Substitutions in a minibinder against a putative Mycoplasmatota protease/amidase

The target is a putative intracellular protease/amidase (putative glutaminase) from Mycoplasmatota.

Target sequence: MKVLVILENKFNDVELVTPLSCLRRADESVEIDYFNPELTSVSSQYGVITIHNVKNSVNINDYDLLFVPGGPGAQSLRTDEVSLEMIKKFPNKIAAICDAPNTLREHDIIDETIQYSAYPSSWAKEFRSNNYQQSYVTNLLSTNKLITARCADAAMQLGYELVNHFYGAEGLEKVHLAMKATK

Starting binder sequence: QIEITREVWQAIRELAQERVEAKMAEYGEDFSPEEARWFKAALEDFQEMFEEIMASDDSDEEKQARLRRLAERILEFAFGKDAGPYIALLN

A model of the two together, with the target as the first chain:
């Protein structure tokens, strides 16, 4: 499968690497591209990660999953019309975590009928719909275009749900054994 | 259209920072320290984008187009739906 990651400077470190680590443990051949319309490299919130091969142009039809990590980068995303239009037009499955779902709600990419998880940010109260959920992860990709996660602590559960959707119960069991050190 | 110089950019950034600080005070105790760090990090990101555009190999005309868009973005970040009158002053 191919994954498109929407990056802004100061994306959350855990939220980026945890779901992607789950996918790579399920399938080592997963292709991951990183996108920002302006930046050629992007650094994480805590400076642990720098992505140097950031693409400034992609064909969104080439990807099976679009992924949006949260953290401070989600604040920059709020005014990134190029990235937001790409997310709005994305033809396949979308995952977003933490403050990123709040940005998608603000721009009506998550409309008022869509159930979603998000960080309980005060700035987002104005846009918060009646379908805002307190759960760590909301929706299944088998029946929804969009899956959302609440916070960094939900990143592992999000990764597991992505593995379950793209690689099934067998892939999920493989990742569970590795990540949980059970059995 | 106003030319976006370093001095003009700095004035816009200071205005945006003052507005963000006023919004944080308005939210009061509901505004967590974590959210405050996220807003501060976003303001730093806008400054880093400004420096990257200034250092680029783009033509002066291309730089100005990118800088005007960035100024619109920081004003939208700070003022939200109230950004329109401030953005109009760039034109």
């Amino acid at each position: 499968m191919k994954v498109l990651v929407i990056l802004e400077n100061k994306f959350n470190d855990v939220e980026l690497v945890t779901p992607l680590s789950c996918l790579r443990r399920a399938d080592e051949s997963v292709e991951i591209d990183y996108f920002n319309p302006e930046l050629t490299s992007v650094s994480s919130q805590y400076g642990v990660i720098t992505i140097h091969n950031v693409k400034n142009s992609v064909n969104i039809n080439d990807y099976d999953l679009l992924f949006v990590p949260g953290g401070p980068g989600a604040q920059s995303l709020r005014t990134d019309e190029v990235s937001l239009e790409m997310i709005k037009k994305f033809p396949n499955k979308i995952a977003a975590i933490c403050d990123a779902p709040n940005t998608l709600r603000e721009h009506d990419i998550i409309d008022e009928t869509i159930q979603y998880s998000a960080y309980p940010s005060s700035w987002a109260k104005e846009f918060r719909s009646n379908n805002y959920q307190q759960s760590y992860v909301t929706n299944l990709l088998s029946t929804n275009k969009l899956i959302t996660a609440r916070c960094a602590d939900a990143a592992m559960q999000l990764g597991y749900e992505l593995v379950n959707h793209f690689y099934g119960a067998e892939g999920l069991e493989k990742v569970h054994l590795a990540m949980k050190a059970t059995k | 259209q106003i030319e976006i110089t370093r001095e003009v950019w700095q004035a816009i950034r200071e205005l945006a920072q003052e507005r963000v600080e006023a919004k944080m005070a308005e939210y009061g105790e509901d505004f967590s320290p974590e959210e405050a760090r996220w807003f501060k990090a976003a303001l730093e990101d806008f400054q880093e984008m400004f420096e990257e555009i200034m250092a680029s190999d783009d033509s002066d005309e291309e730089k100005q187009a990118r800088l005007r868009r960035l100024a619109e973005r920081i004003l939208e970040f700070a003022f939200g739906k109230d950004a329109g009158p401030y953005i109009a002053l760039l034109n």

All structures and changes in binding described here were predicted by computation, and none was confirmed by measurement.

Design 1. The starting binder, the first baseline, received F31→M, M49→W and E76→H. Loop residue F31 had grazed target S122, M49 in helix 2 had no stable partner, and E76 in helix 3 had brushed target T79. Together, the substitutions appeared to compromise predicted binding and were dropped. The variant could not be placed reliably on the target, and the sparse original contacts did not explain why.

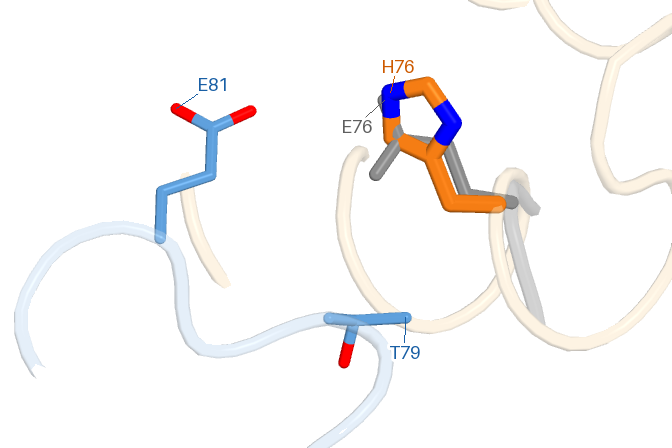
The E76→H substitution is shown with target T79 and E81, with the old side chain gray, the new one orange and target residues blue. The close-ups each come from a single predicted structure, whose polar contacts are dashed; the text goes by what most predictions agree on, which may be fewer bonds.

Design 2. A41→G removed a helix 2 methyl group that had rested against target K10 and P72. The variant was expected to bind about as well as the baseline, which stayed unchanged. G41 made a backbone hydrogen bond to K10, and binder D45 gained a salt bridge to that lysine. However, D45 lost its bond to target N9, and binder W38 lost target C98 and D99, so gains and losses may have cancelled.

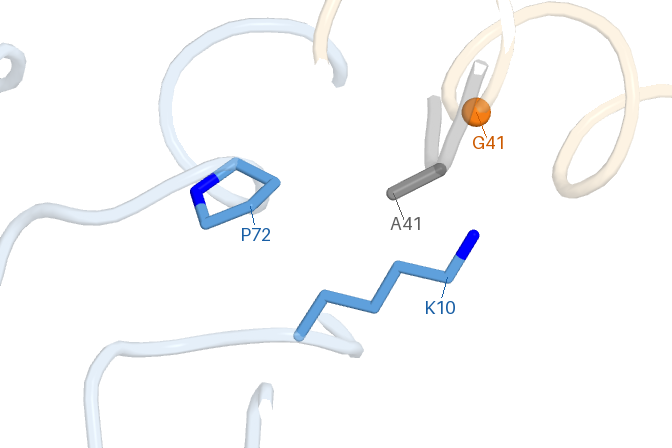
The A41→G substitution is shown with target K10 and P72.

Design 3. M49→F replaced the helix 2 methionine that had lacked a stable partner. In the model, this probably enhanced recognition of the target, and the variant became the baseline. F49 lay against target L39, while binder D45 traded hydrogen bonds to target N9 and S76 for a salt bridge to K10. The new nonpolar contact may have helped, though so may the rearrangement nearby.

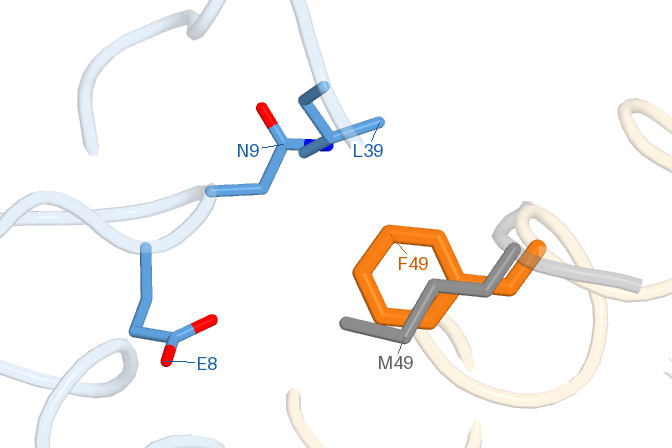
The M49→F substitution is shown with target E8, N9 and L39.

Design 4. This design combined Y27→E, E34→D, A41→Y and R73→Q. Y27 in helix 1 had leaned on target S122 and W123, E34 had skimmed target Q45, Y46 and Y119, and A41 had met target K10 and P72. R73 in helix 3 had hydrogen-bonded to the target's S76 backbone and T79, and touched D80. Carrying all four, the binder formed a much weaker predicted interaction than the baseline and was discarded. No dependable binding mode emerged. Lost aromatic contact, crowding at position 41 and a shorter reach at 73 were all plausible causes.

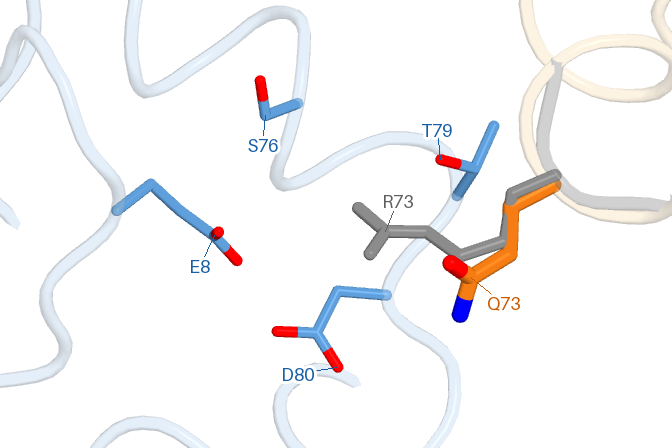
The R73→Q substitution is shown with target E8, S76, T79 and D80, with the variant laid onto the earlier design's pose.

Design 5. W38→F shrank a helix 2 ring that had nestled among target G71, P72, C98, D99 and Y119. The substitution appeared to compromise predicted binding severely and was not kept. The variant's position on the target was uncertain. With the rest of this baseline unchanged, the binder may have depended on tryptophan's broad surface to seat helix 2.

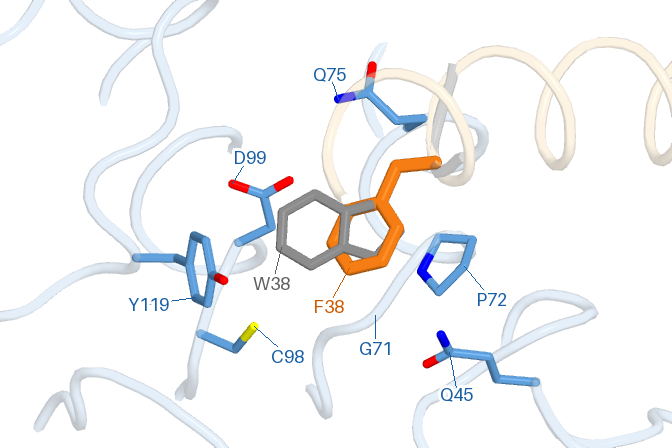
The W38→F substitution is shown with target Q45, G71, P72, Q75, C98, D99 and Y119.

Design 6. R69→H altered a helix 3 arginine that had formed a salt bridge with target E81 and a hydrogen bond to the target's T79 backbone. The variant was expected to bind far less tightly than the baseline and was set aside. It had no trustworthy modelled complex. Histidine is shorter and mostly uncharged at neutral pH, so it probably could not replace either interaction.

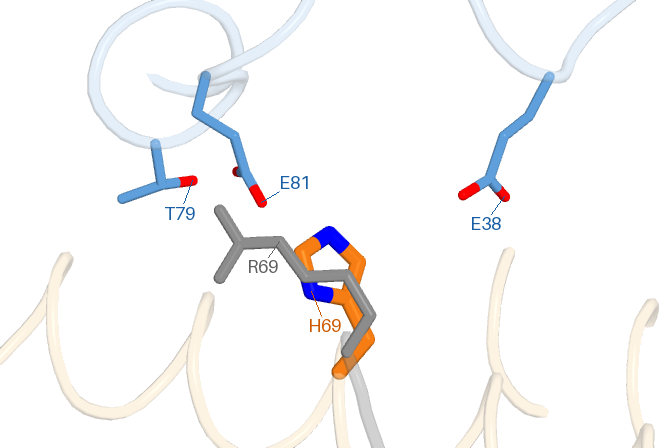
The R69→H substitution is shown with target E38, T79 and E81.

Design 7. W38→F was combined with A42→G, D45→N and F77→Y. W38 had occupied the site around target P72 and C98, A42 had grazed target Q75 and S76, D45 had paired with target K10, and F77 had rested on Q75. In the model, the combination probably enhanced recognition, and it became the baseline. F38 retained target G71, P72, C98 and D99 but not Y119, and G42 remained a marginal contact. N45, whose amide can both donate and accept hydrogen bonds, linked the target's N9 backbone, K10 and S76. Y77 added a hydrogen bond to Q75, and binder E48 gained one to N9. Since W38→F alone had fared badly, its companions presumably compensated, although none could be credited individually.

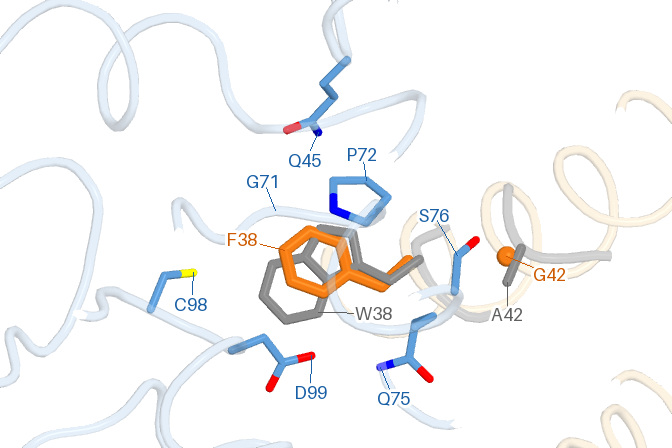
The W38→F and A42→G substitutions are shown with target Q45, G71, P72, Q75, S76, C98 and D99.

Design 8. D30→E lengthened a loop residue that had formed a salt bridge with target K125 and, through its backbone, a hydrogen bond to target S122. Carrying it, the binder formed a weaker predicted interaction than the baseline, which was retained. E30 kept both contacts. Elsewhere, binder E48 lost its bond to target N9, but a few other contacts appeared, leaving the decline without a clear explanation.

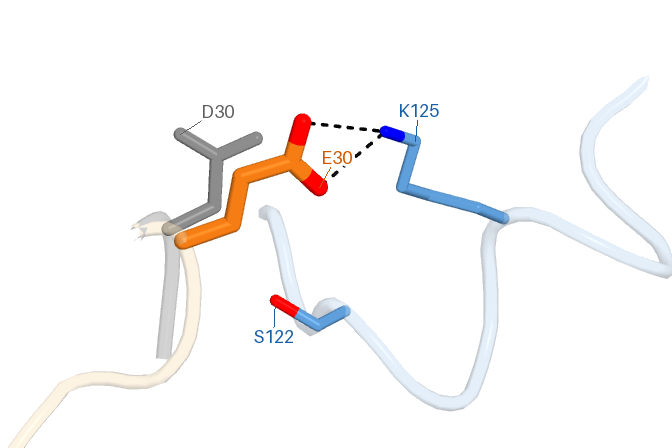
The D30→E substitution is shown with target S122 and K125.

Design 9. The substitutions were Y27→Q, F38→Y and E76→Q. Y27 had covered target S122 and W123, F38 had met target G71, P72, C98 and D99, and E76 had brushed target T79. The set appeared to compromise predicted binding and was dropped. Q27 found no lasting partner, Y38 kept only G71 and P72, and Q76 stayed peripheral. Losing the ring at 27 or accommodating a hydroxyl at 38 could each have been costly.

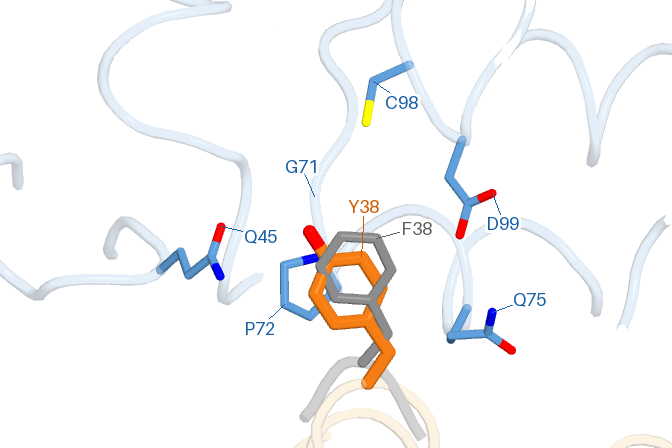
The F38→Y substitution is shown with target Q45, G71, P72, Q75, C98 and D99.

Design 10. This design carried D30→Y, F31→H, F46→H and Y77→N. D30 had engaged target S122 and K125, F31 and F46 had lightly touched target S122 and T79 respectively, and Y77 had lain against target Q75 and hydrogen-bonded to it. The variant was expected to bind far less tightly than the baseline and was discarded. It could not be positioned with confidence. Removing a charge pair and making three aromatic positions more polar may have disturbed both the interface and the binder's own fold.

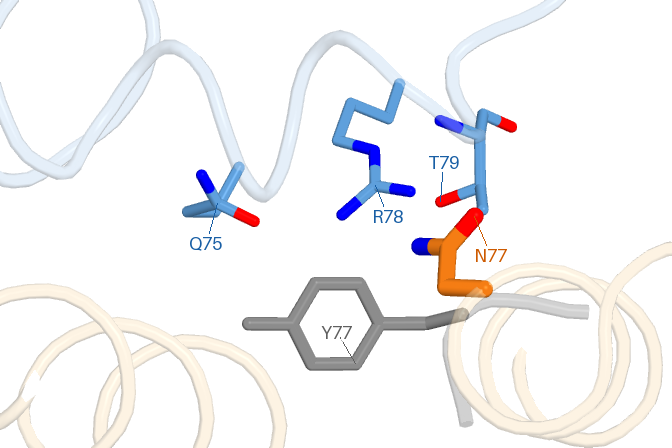
The Y77→N substitution is shown with target Q75, R78 and T79, with the variant laid onto the earlier design's pose.

Design 11. D30→E was joined by R69→H and R73→L. D30 had paired with target K125 and R69 with target E81, while R73 had engaged target S76, T79 and D80. In the model, the trio probably impaired recognition greatly, and the baseline stood. No reliable arrangement was found. Two positive charges had been removed beside an acidic target loop, and leucine's side chain cannot hydrogen-bond. However, the other two substitutions had each been unfavorable alone, so the share due to R73→L was unknown.

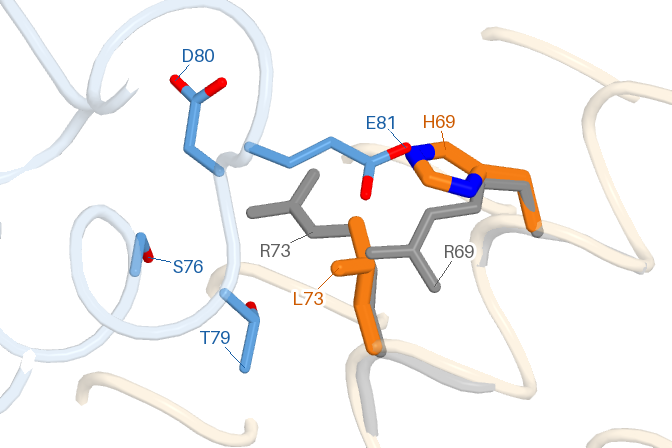
The R73→L and R69→H substitutions are shown with target S76, T79, D80 and E81, with the variant laid onto the earlier design's pose.

Design 12. The substitutions were F39→V, R69→L and E76→D. F39 in helix 2 had rested on target W123, R69 had paired with target E81, and E76 had skimmed target T79. With these, the binder formed a weaker predicted interaction than the baseline and was not kept. Neither V39 nor L69 held a stable contact, although D76 settled against T79. That gain probably could not offset a lost aromatic contact and salt bridge.

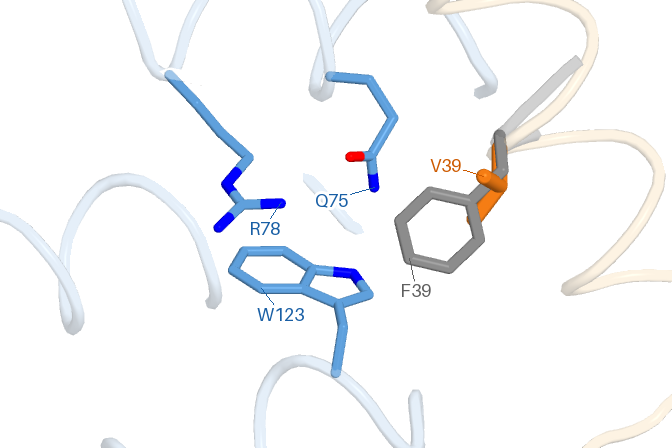
The F39→V substitution is shown with target Q75, R78 and W123.

Design 13. F49→D put a small acid in place of the ring lying against target E38 and L39. The substitution appeared to be roughly neutral for predicted binding, and F49 was retained. D49 only grazed L39, and binder E48 lost its bond to target N9. This tolerance suggested that the ring was dispensable in this baseline, and that nonpolar contact alone might not explain design 3.

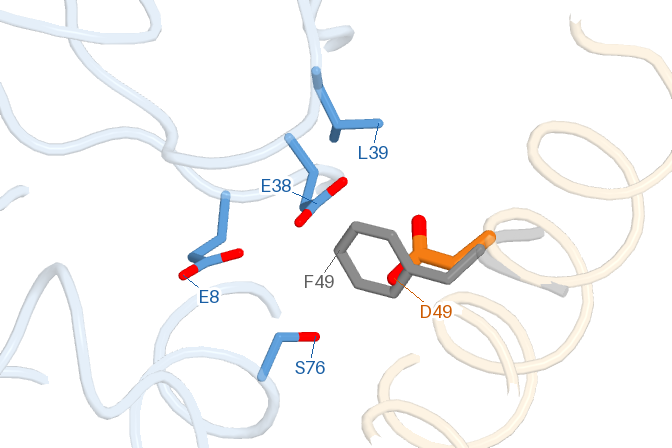
The F49→D substitution is shown with target E8, E38, L39 and S76.

Design 14. D30→E was combined with E52→Y and E72→K. D30 had engaged target S122 and K125, E52 in helix 2 had brushed target E38 and L39, and E72 in helix 3 had no stable partner. The variant was expected to bind more tightly than the baseline and replaced it. E30 kept only the K125 salt bridge, Y52 lay against L39, and K72 paired with target E81. Because D30→E alone had been unfavorable, the gain probably came from one or both of the others, each of which removed a negative charge near a target glutamate.

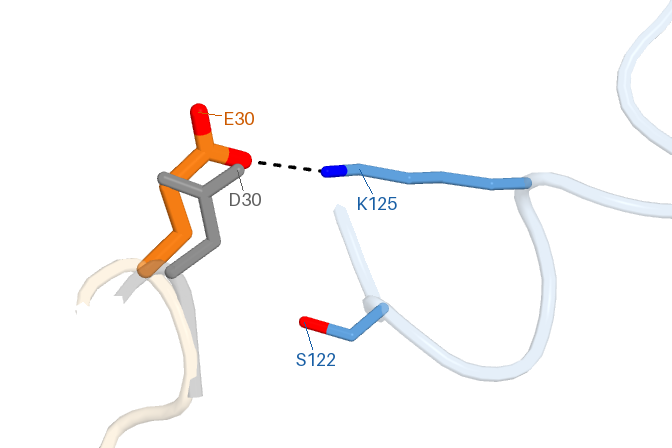
The D30→E substitution is shown with target S122 and K125.

Design 15. Y27→R replaced the helix 1 ring that had leaned on target S122 and W123. In the model, this probably impaired recognition severely, and it was dropped. R27 hydrogen-bonded to the S122 backbone but did not retain W123. Binder E30 also lost target K125, and binder F38 lost target G71 and D99, while Y52 gained a bond to target T40. As with the glutamate and glutamine tried here, the missing ring offered a likely explanation.

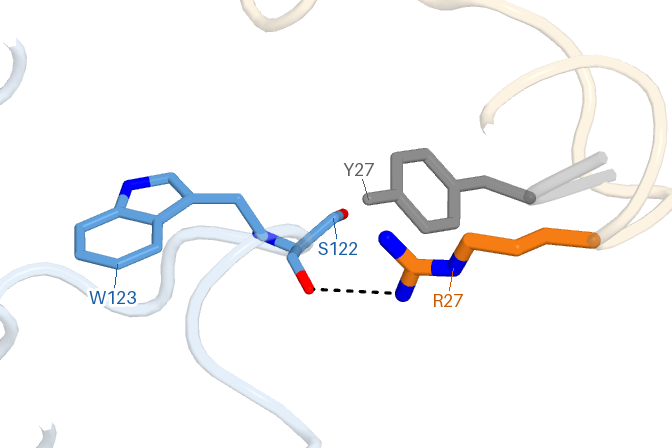
The Y27→R substitution is shown with target S122 and W123, with the old binder laid onto the new pose.

Design 14 was the best overall, with a confidently modelled interface and predicted binding far better than the starting binder's. It carried D30→E, W38→F, A42→G, D45→N, M49→F, E52→Y, E72→K and F77→Y.

Final binder sequence: QIEITREVWQAIRELAQERVEAKMAEYGEEFSPEEARFFKAGLENFQEFFEYIMASDDSDEEKQARLRRLAKRILEYAFGKDAGPYIALLN

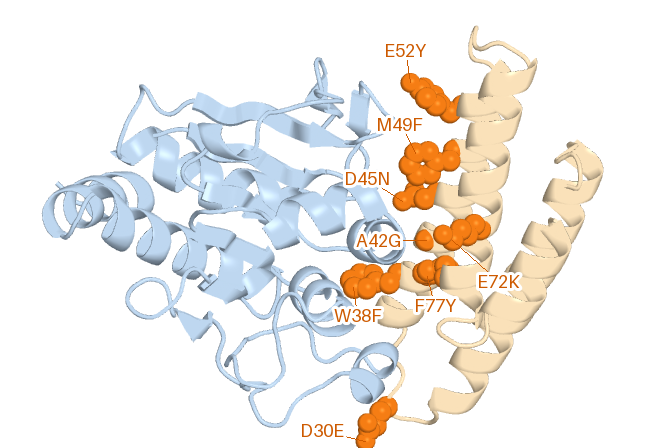
The final complex is shown with the target pale blue, the binder pale orange and side chains that differ from the start as orange spheres.

The predictions favored aromatic binder residues at 27 and 39 against target W123, and at 38 in the site around target P72 and C98. Phenylalanine served at 38 only alongside G42, N45 and Y77, a set that added hydrogen bonds to target N9, K10, Q75 and S76. Target L39 accepted rings at binder positions 49 and 52, though 49 also tolerated aspartate.

The favored charges complemented the target. Long basic side chains at binder positions 69, 72 and 73 suited the target's T79–E81 stretch, although R69 was no longer a steady contact in the final model. Acids at binder positions 30 and 48 paired with target K125 and K10. Binder R66 with target E38, and binder E35 with target S121 and S122, were present at both start and finish but were never varied.

The predictions argued most directly against replacing Y27 with arginine, shortening R69 to histidine, or introducing W38→F or D30→E alone. Those last two nevertheless belonged to the best design, so a substitution was best judged together with its companions.